# Reading a nanobody interface on a DUF1508 protein

The surface of interest on this bacterial DUF1508 domain-containing protein is the exposed side of a helix, together with the loop leading into it, nearby strands and the C-terminal tail. It mixes hydrophobic side chains with polar and charged ones. The binder that covers it is a nanobody, with three variable loops, CDR1 to CDR3.

Target sequence: MFNFQFFLISKPIISIMGKFVISTRKNGEVQFNLKAGNGEVILASEGYSAKTSALNGIESVRKNASDDNRYERKESKNGKFMFNLKASNGQVIGTSELYESASGRDKGIESVKRNAPDATIDDQTA

Starting nanobody: EVQLVESGGGLVQPGRSLTLSCAASGFTFSDRIYGWYRQAPGKQRELVAAITFAGALYADSVKGRFTISRDNAKNSIYLQMNSLRPEDTALYYCAAFGDNTDDPDYWGQGTQVTVSS

The two are predicted to dock like this:
């Protein structure tokens, strides 16, 4: 099929691409943040001792993000809303920011589902 | 059983380029994290580059000079090494990660890269 390449080049870069931004904490631990296409941090990892552990965490987020059963919806003691994303073994692999409403938190969950499968890595470690 | 076979090593002059290849077999190729490691005489084995579906990571010492890539149709991983320096001289290993490890579960036998005038 000699026209296949035409379909592959038909559109510019999609402006809604999310990113896994990998960075180093002050204590030397490696962390990733999932950013939506608008730059908002929608999920944050724990600190890892090695870059490859952060890479494994990123893959775990990608594998689990579409499964609503992996989201732990929580309320803080101050009446704010948040969620954790969990791996199949129950480990928390990412934590949301605090939201002012359950509706806002639920939109955050949908943002993670939308962004995580296709997000690329932006390695900002030194 | 997983097998990783490296090729493409050799003796090259500083400033030149070399491409390493790693043929993988014995598993579903596209589901894993792969890496290139190197070990110079008297030094510990160190990560050079790692690749997943989401992208690649590099050691600081090789950023901008080396590129890791994969070809799922050929079950192969590559390391393009540009602007080679004498300090890049090492035994280079292809590696594959298991499901949940900081360190690779599977290693190739290594291919020697020597950068010398």
């Amino acid at each position: 099929m000699f026209n296949f390449q035409f379909f592959l080049i038909s559109k510019p870069i999609i402006s809604i691409m999310g990113k896994f931004v990998i960075s180093t904490r002050k204590n030397g631990e490696v962390q990733f943040n999932l950013k939506a296409g608008n730059g908002e941090v929608i999920l944050a990892s724990e600190g890892y001792s090695a870059k490859t552990s952060a890479l494994n965490g990123i893959e775990s987020v990608r594998k689990n993000a579409s499964d609503d059963n992996r989201y732990e919806r929580k309320e803080s003691k101050n009446g704010k809303f948040m969620f954790n994303l969990k791996a199949s073994n129950g480990q928390v692999i990412g934590t949301s920011e605090l939201y002012e409403s359950a509706s806002g938190r639920d939109k955050g969950i949908e943002s993670v589902k939308r962004n995580a499968p296709d997000a690329t890595i932006d390695d900002q470690t030194a | 059983e997983v097998q990783l076979v490296e090729s493409g090593g050799g003796l090259v002059q500083p400033g030149r380029s070399l491409t390493l290849s790693c043929a993988a077999s014995g598993f579903t190729f596209s589901d894993r994290i792969y890496g290139w490691y190197r070990q110079a005489p008297g030094k510990q084995r160190e990560l050079v580059a790692a690749i997943t579906f989401a992208g690649a990571l590099y050691a600081d010492s090789v950023k901008g000079r080396f590129t890791i890539s994969r070809d799922n149709a050929k079950n192969s991983i590559y390391l393009q090494m540009n602007s080679l320096r004498p300090e890049d001289t090492a035994l280079y290993y292809c590696a594959a990660f298991g499901d949940n490890t900081d360190d690779p579960d599977y290693w190739g036998q290594g291919t020697q890269v020597t950068v010398s005038s």

Every structure here is predicted, and each outcome is computed from the modelled interface rather than measured. Residues are numbered sequentially along each chain, not by an antibody scheme. Each trial is compared with the reference, the best design up to that point.

## Asp102Glu

In CDR3, the binder's Asp102 hydrogen-bonds to target Ser53, rests against it, and makes a backbone hydrogen bond to target Thr52. Lengthening it to glutamate is predicted to be harmless, and the reference stays unchanged.

Glu102 reaches target Ser49 and Ala50, while binder Thr101 takes over the bonds to target Thr52 and Ser53. The exchange probably evens out.

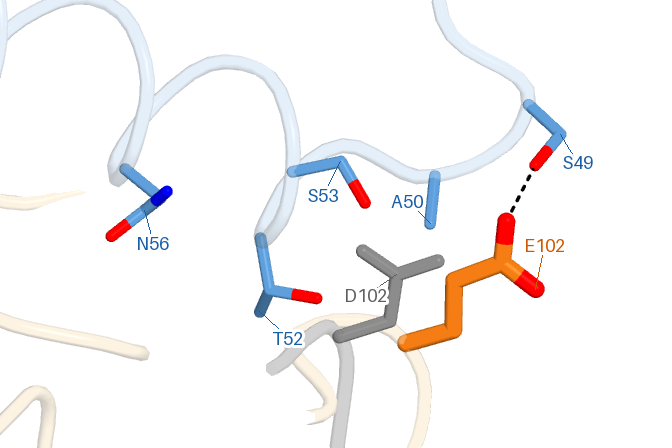
Asp102Glu, with the old side chain gray, the new one orange, and target Ser49, Ala50, Thr52, Ser53 and Asn56 blue. The close-ups each come from a single predicted structure, whose polar contacts are dashed; the discussion ignores those that don't recur across predictions.

## Phe97Asn

The binder's Phe97, also in CDR3, lies against target Thr52. Asparagine here is expected to hurt badly. No reliable binding arrangement emerges, which suggests that a small polar amide cannot replace the ring's broad nonpolar face.

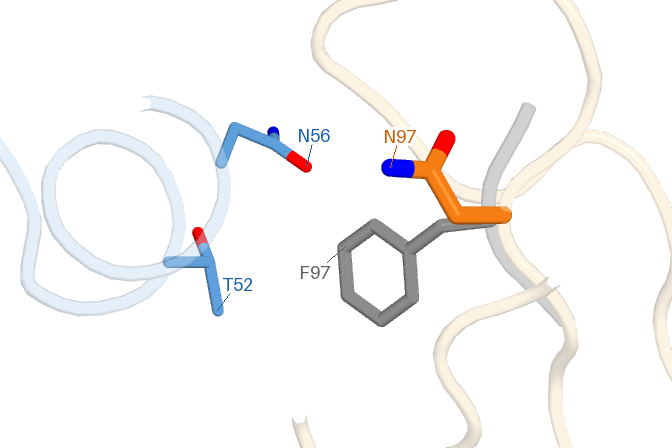
Phe97Asn, overlaid on the reference pose, with target Thr52 and Asn56.

## Asn100Ser

Asn100 in the binder's CDR3 only grazes target Asn56. Its mutation to serine is predicted to be very harmful, leaving the binder's placement uncertain. So slight a contact does not explain this; the asparagine may help shape the loop.

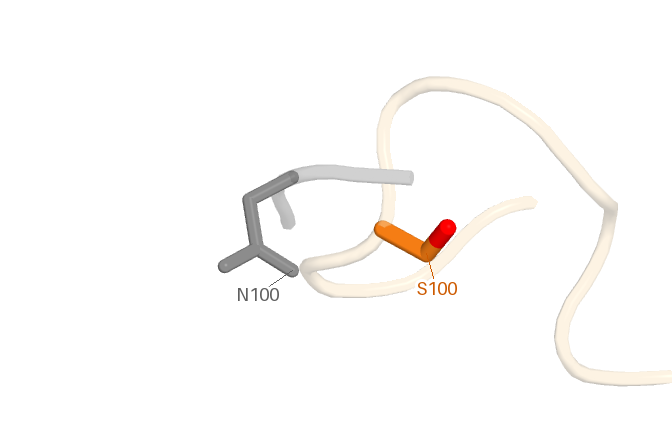
Asn100Ser, overlaid on the reference pose, with no target residue near enough to draw.

## Thr52His

The binder's own Thr52, in CDR2, touches target Leu55 and Glu59 and hydrogen-bonds to the latter. Histidine is expected to help greatly, and this variant becomes the reference.

His52 spans target Leu55, Asn56 and Glu59. The backbone of binder Gly55 now bonds to Glu59, and binder Lys63 gains contacts with target Asp123. Meanwhile, binder Ile33 leaves target Leu55, and binder Ala54 leaves target Ile121. Replacing threonine seems to let CDR2 settle differently along the helix.

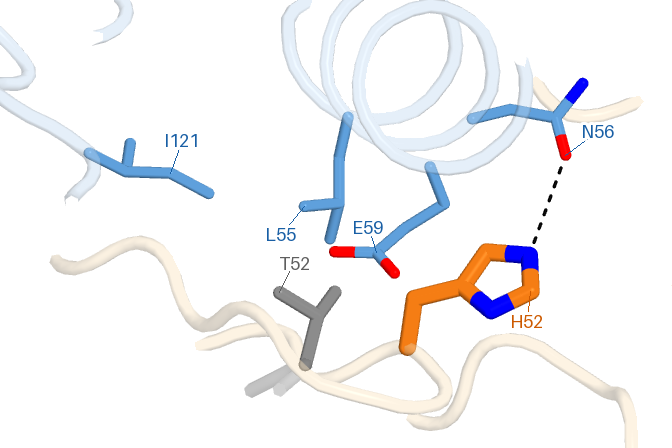
Thr52His with target Leu55, Asn56, Glu59 and Ile121.

## His52Gly

Glycine removes the binder's histidine ring from its place against target Leu55, Asn56 and Glu59. The mutation is predicted to be harmless, and the reference keeps His52.

Gly52 hardly meets the target, but binder Ile33 regains target Leu55, and the backbone of binder Phe53 bonds to target Glu59. The earlier gain may therefore owe more to losing the branched threonine than to adding a ring.

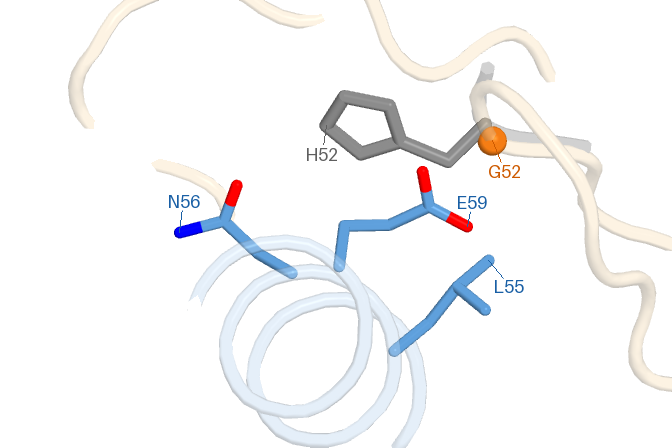
His52Gly with target Leu55, Asn56 and Glu59.

## Phe97Tyr and Asp102His

Binder Phe97, against target Thr52, becomes tyrosine. Binder Asp102, which now bonds to target Ser49 and Ser53 and touches Ala50 between them, becomes histidine. Together they are expected to hurt severely.

The nanobody docks differently, with Tyr97 bonding to target Thr52 and His102 reaching target Glu46 and Tyr48. Either mutation could drive the shift, and new hydrogen bonds evidently do not guarantee a better interface.

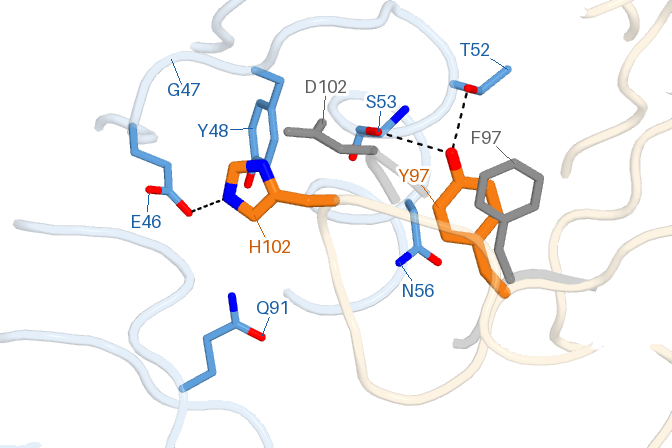
Phe97Tyr and Asp102His, with the old binder overlaid on the new pose, near target Glu46, Tyr48, Thr52 and Ser53.

## Tyr58Arg and Asp102Ser

Arginine replaces the binder's CDR2 Tyr58, which brushes target Lys51 and Asp123, while serine replaces binder Asp102 beside target Ser49, Ala50 and Ser53. This pair is predicted to be very harmful.

Arg58 remains peripheral. Ser102 still bonds to both target serines but loses its backbone bond and the Ala50 contact, and binder Lys63 no longer rests on target Asp123. A more positive binder may be unwelcome near target Lys51, though neither mutation is isolated.

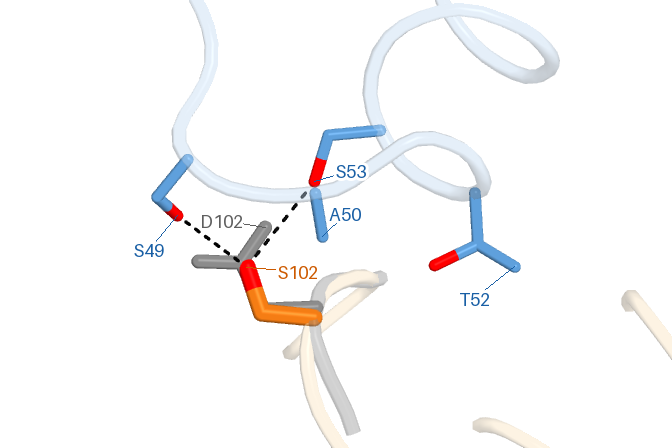
Asp102Ser with target Ser49, Ala50, Thr52 and Ser53.

## Ala50Ser and Phe97Tyr

Each mutation adds a hydroxyl to the binder: one at CDR2 Ala50, lightly touching target Thr52 and Leu55, and one at Phe97, against target Thr52. The combination is expected to hurt.

The binder shifts, so that both new residues meet target Asn89 and Ser50 bonds to the backbone of target Ser88. Added bulk or polarity may fit poorly against the helix, but the blame cannot be divided.

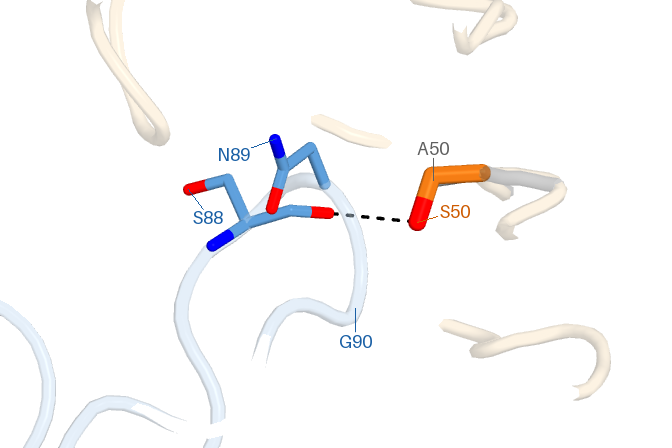
Ala50Ser, with the old binder overlaid on the new pose, near target Ser88, Asn89 and Gly90.

## Phe97Thr

A short, branched threonine replaces the binder's ring against target Thr52. It is predicted to be highly harmful. The complex cannot be modelled with confidence, plausibly because threonine fills too little of the vacated space.

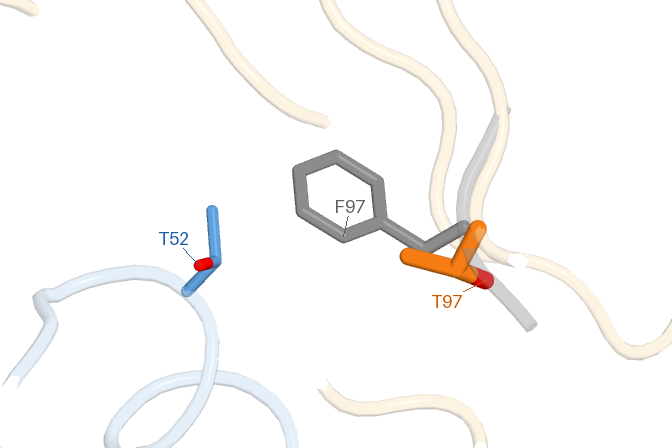
Phe97Thr, overlaid on the reference pose, with target Thr52.

## Ala54Arg

Ala54 in the binder's CDR2 makes only glancing contact with target Glu59 and Arg62. Arginine at this position is expected to hurt.

Arg54 bonds to the backbone of target Pro117 but brings its positive charge close to target Arg62, and binder Leu57 loses target Ile22. Repulsion probably outweighs both the new bond and a salt bridge gained between binder Lys63 and target Asp123.

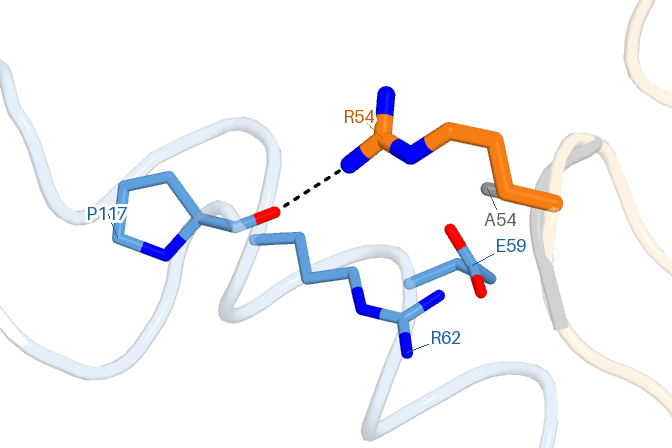
Ala54Arg with target Glu59, Arg62 and Pro117.

## Ala50Tyr and Asp102Ser

Binder Ala50, just within reach of target Thr52 and Leu55, grows to tyrosine, and binder Asp102, bonded to target Ser49 and Ser53, shrinks to serine. The two are predicted to be very harmful together, and no dependable pose results. Tyrosine may crowd the helix, or the aspartate may be missed; this trial cannot tell which.

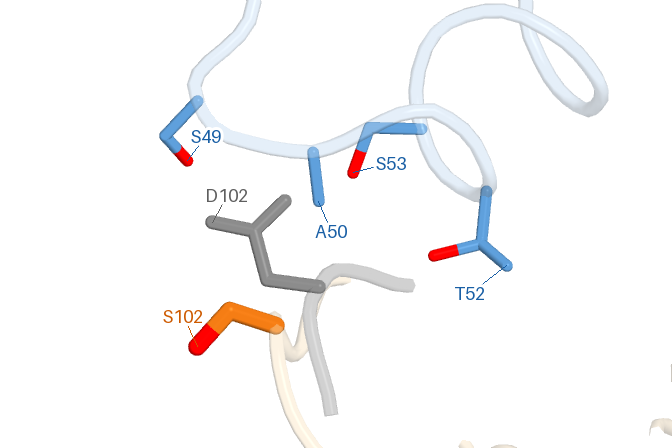
Asp102Ser, overlaid on the reference pose, with target Ser49, Ala50, Thr52 and Ser53.

## Phe97Leu

Leucine offers a different hydrophobic side chain where binder Phe97 meets target Thr52. The swap is expected to hurt greatly, and the binder has no well-defined placement. Hydrophobicity alone seems insufficient, so the ring's size or flatness probably matters.

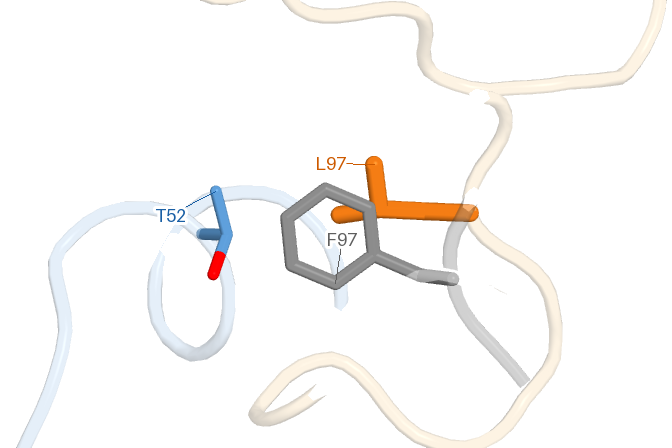
Phe97Leu with target Thr52.

## Phe53Tyr and Ala56Val

In the binder's CDR2, Phe53 skims target Glu59, and Ala56 skims target Leu55 and Ile121. Enlarging them to tyrosine and valine is predicted to be severely harmful. The docking becomes uncertain, which these faint contacts do not explain; either mutation might distort the loop.

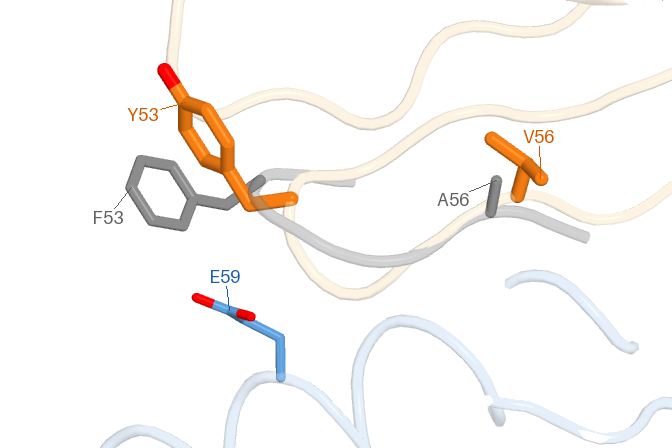
Phe53Tyr and Ala56Val with target Glu59.

## Gly55Leu

Gly55 in the binder's CDR2 bonds to target Glu59 through its backbone. Giving it a leucine side chain is predicted to be helpful, and the mutation joins His52 in the reference.

The new leucine nestles among target Leu55, Ile58, Glu59, Arg62 and Ile121. Binder Phe53 also comes to rest on Glu59, and binder Leu57 on Ile121. Covering nonpolar surface between helix and strand is the likely benefit.

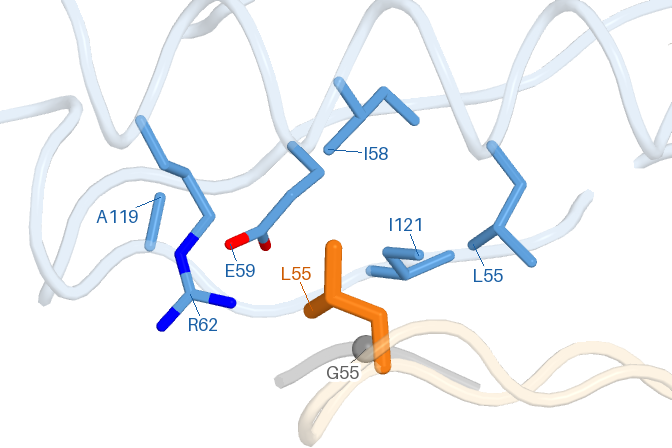
Gly55Leu with target Leu55, Ile58, Glu59, Arg62, Ala119 and Ile121.

## Ile33Leu

Ile33 in the binder's CDR1 leans on target Asn56. Its isomer leucine is predicted to be harmless, and it is not carried forward.

Leu33 additionally reaches target Thr52 and Leu55, while binder Asp102 loses target Ala50. Either aliphatic shape appears to serve.

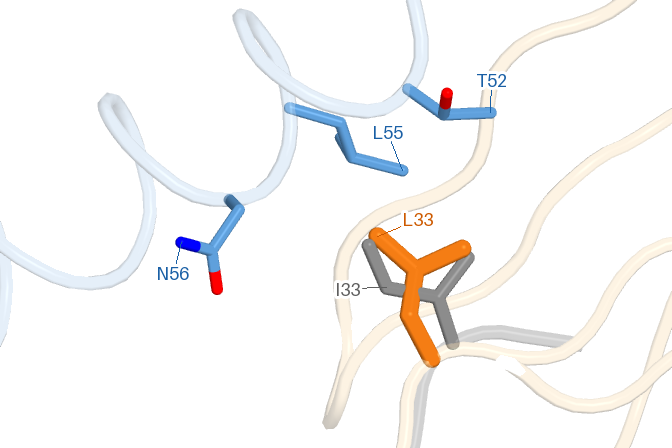
Ile33Leu with target Thr52, Leu55 and Asn56.

## His52Gly and Leu57Ile

Binder His52, now touching target Leu55 and Glu59 and bonded to Asn56 on the same helix, becomes glycine. Binder Leu57, in CDR2 against target Ile22, Lys51, Leu55, Ile121 and Asp123, becomes isoleucine. The pair is expected to help, and both mutations enter the reference.

Ile57 contacts target Lys51, Thr52, Leu55 and Ile121. Gly52 makes little contact, but binder Ile33 reaches target Leu55, binder Leu47 meets target Thr52, and the backbone of binder Phe53 bonds to target Glu59. The binder's Leu55 gives up some of its helix packing. Glycine may make room for its neighbours, but it makes no difference alone in an earlier reference and isoleucine is untested alone, so the credit belongs to the pair.

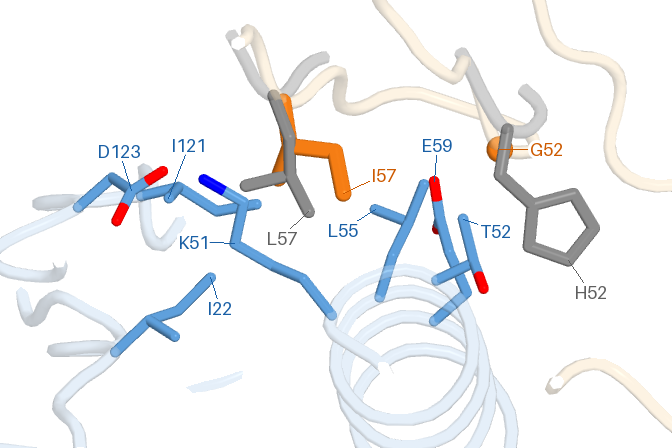
His52Gly and Leu57Ile with target Ile22, Lys51, Thr52, Leu55, Glu59, Ile121 and Asp123.

## Thr52Gly, Gly55Leu and Leu57Ile together

The best design overall carries these three CDR2 mutations. Relative to the start, they are expected to help greatly, and the interface is modelled with confidence.

Final nanobody: EVQLVESGGGLVQPGRSLTLSCAASGFTFSDRIYGWYRQAPGKQRELVAAIGFALAIYADSVKGRFTISRDNAKNSIYLQMNSLRPEDTALYYCAAFGDNTDDPDYWGQGTQVTVSS

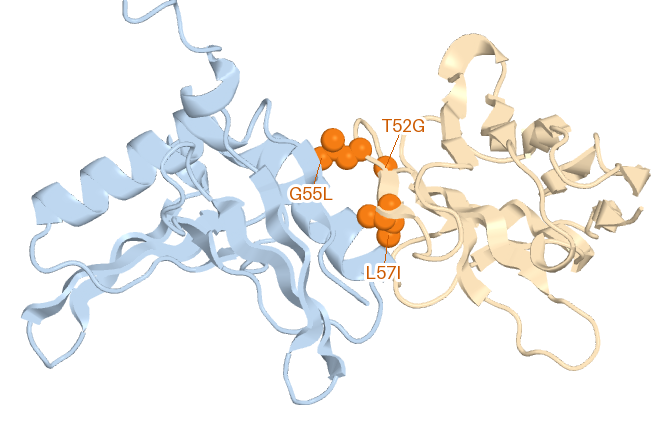
The whole final complex, with the target pale blue, the binder pale orange, and side chains that differ from the start as orange spheres.

## What this target wants from a binder

The predictions favor aliphatic side chains over the patch around target Leu55 and Ile121, supplied by binder Leu55, Ile57 and either isoleucine or leucine at 33. They prefer glycine or histidine to threonine at binder position 52, with the CDR2 backbone hydrogen-bonding to target Glu59.

Near the start of the helix, they favor binder Phe97 against target Thr52, and binder Thr101 plus an acidic residue at 102 for the target's Ser49 and Ser53. In the binder's framework, Lys63 adds a modelled salt bridge to target Asp123.

The predictions disfavor asparagine, threonine or leucine at binder position 97, serine at 100, and arginine at 54, beside target Arg62. Larger residues at binder position 50, along with Phe53Tyr, Ala56Val, Tyr58Arg, Phe97Tyr and loss of the acid at 102, also call for caution, though they are tested only in pairs.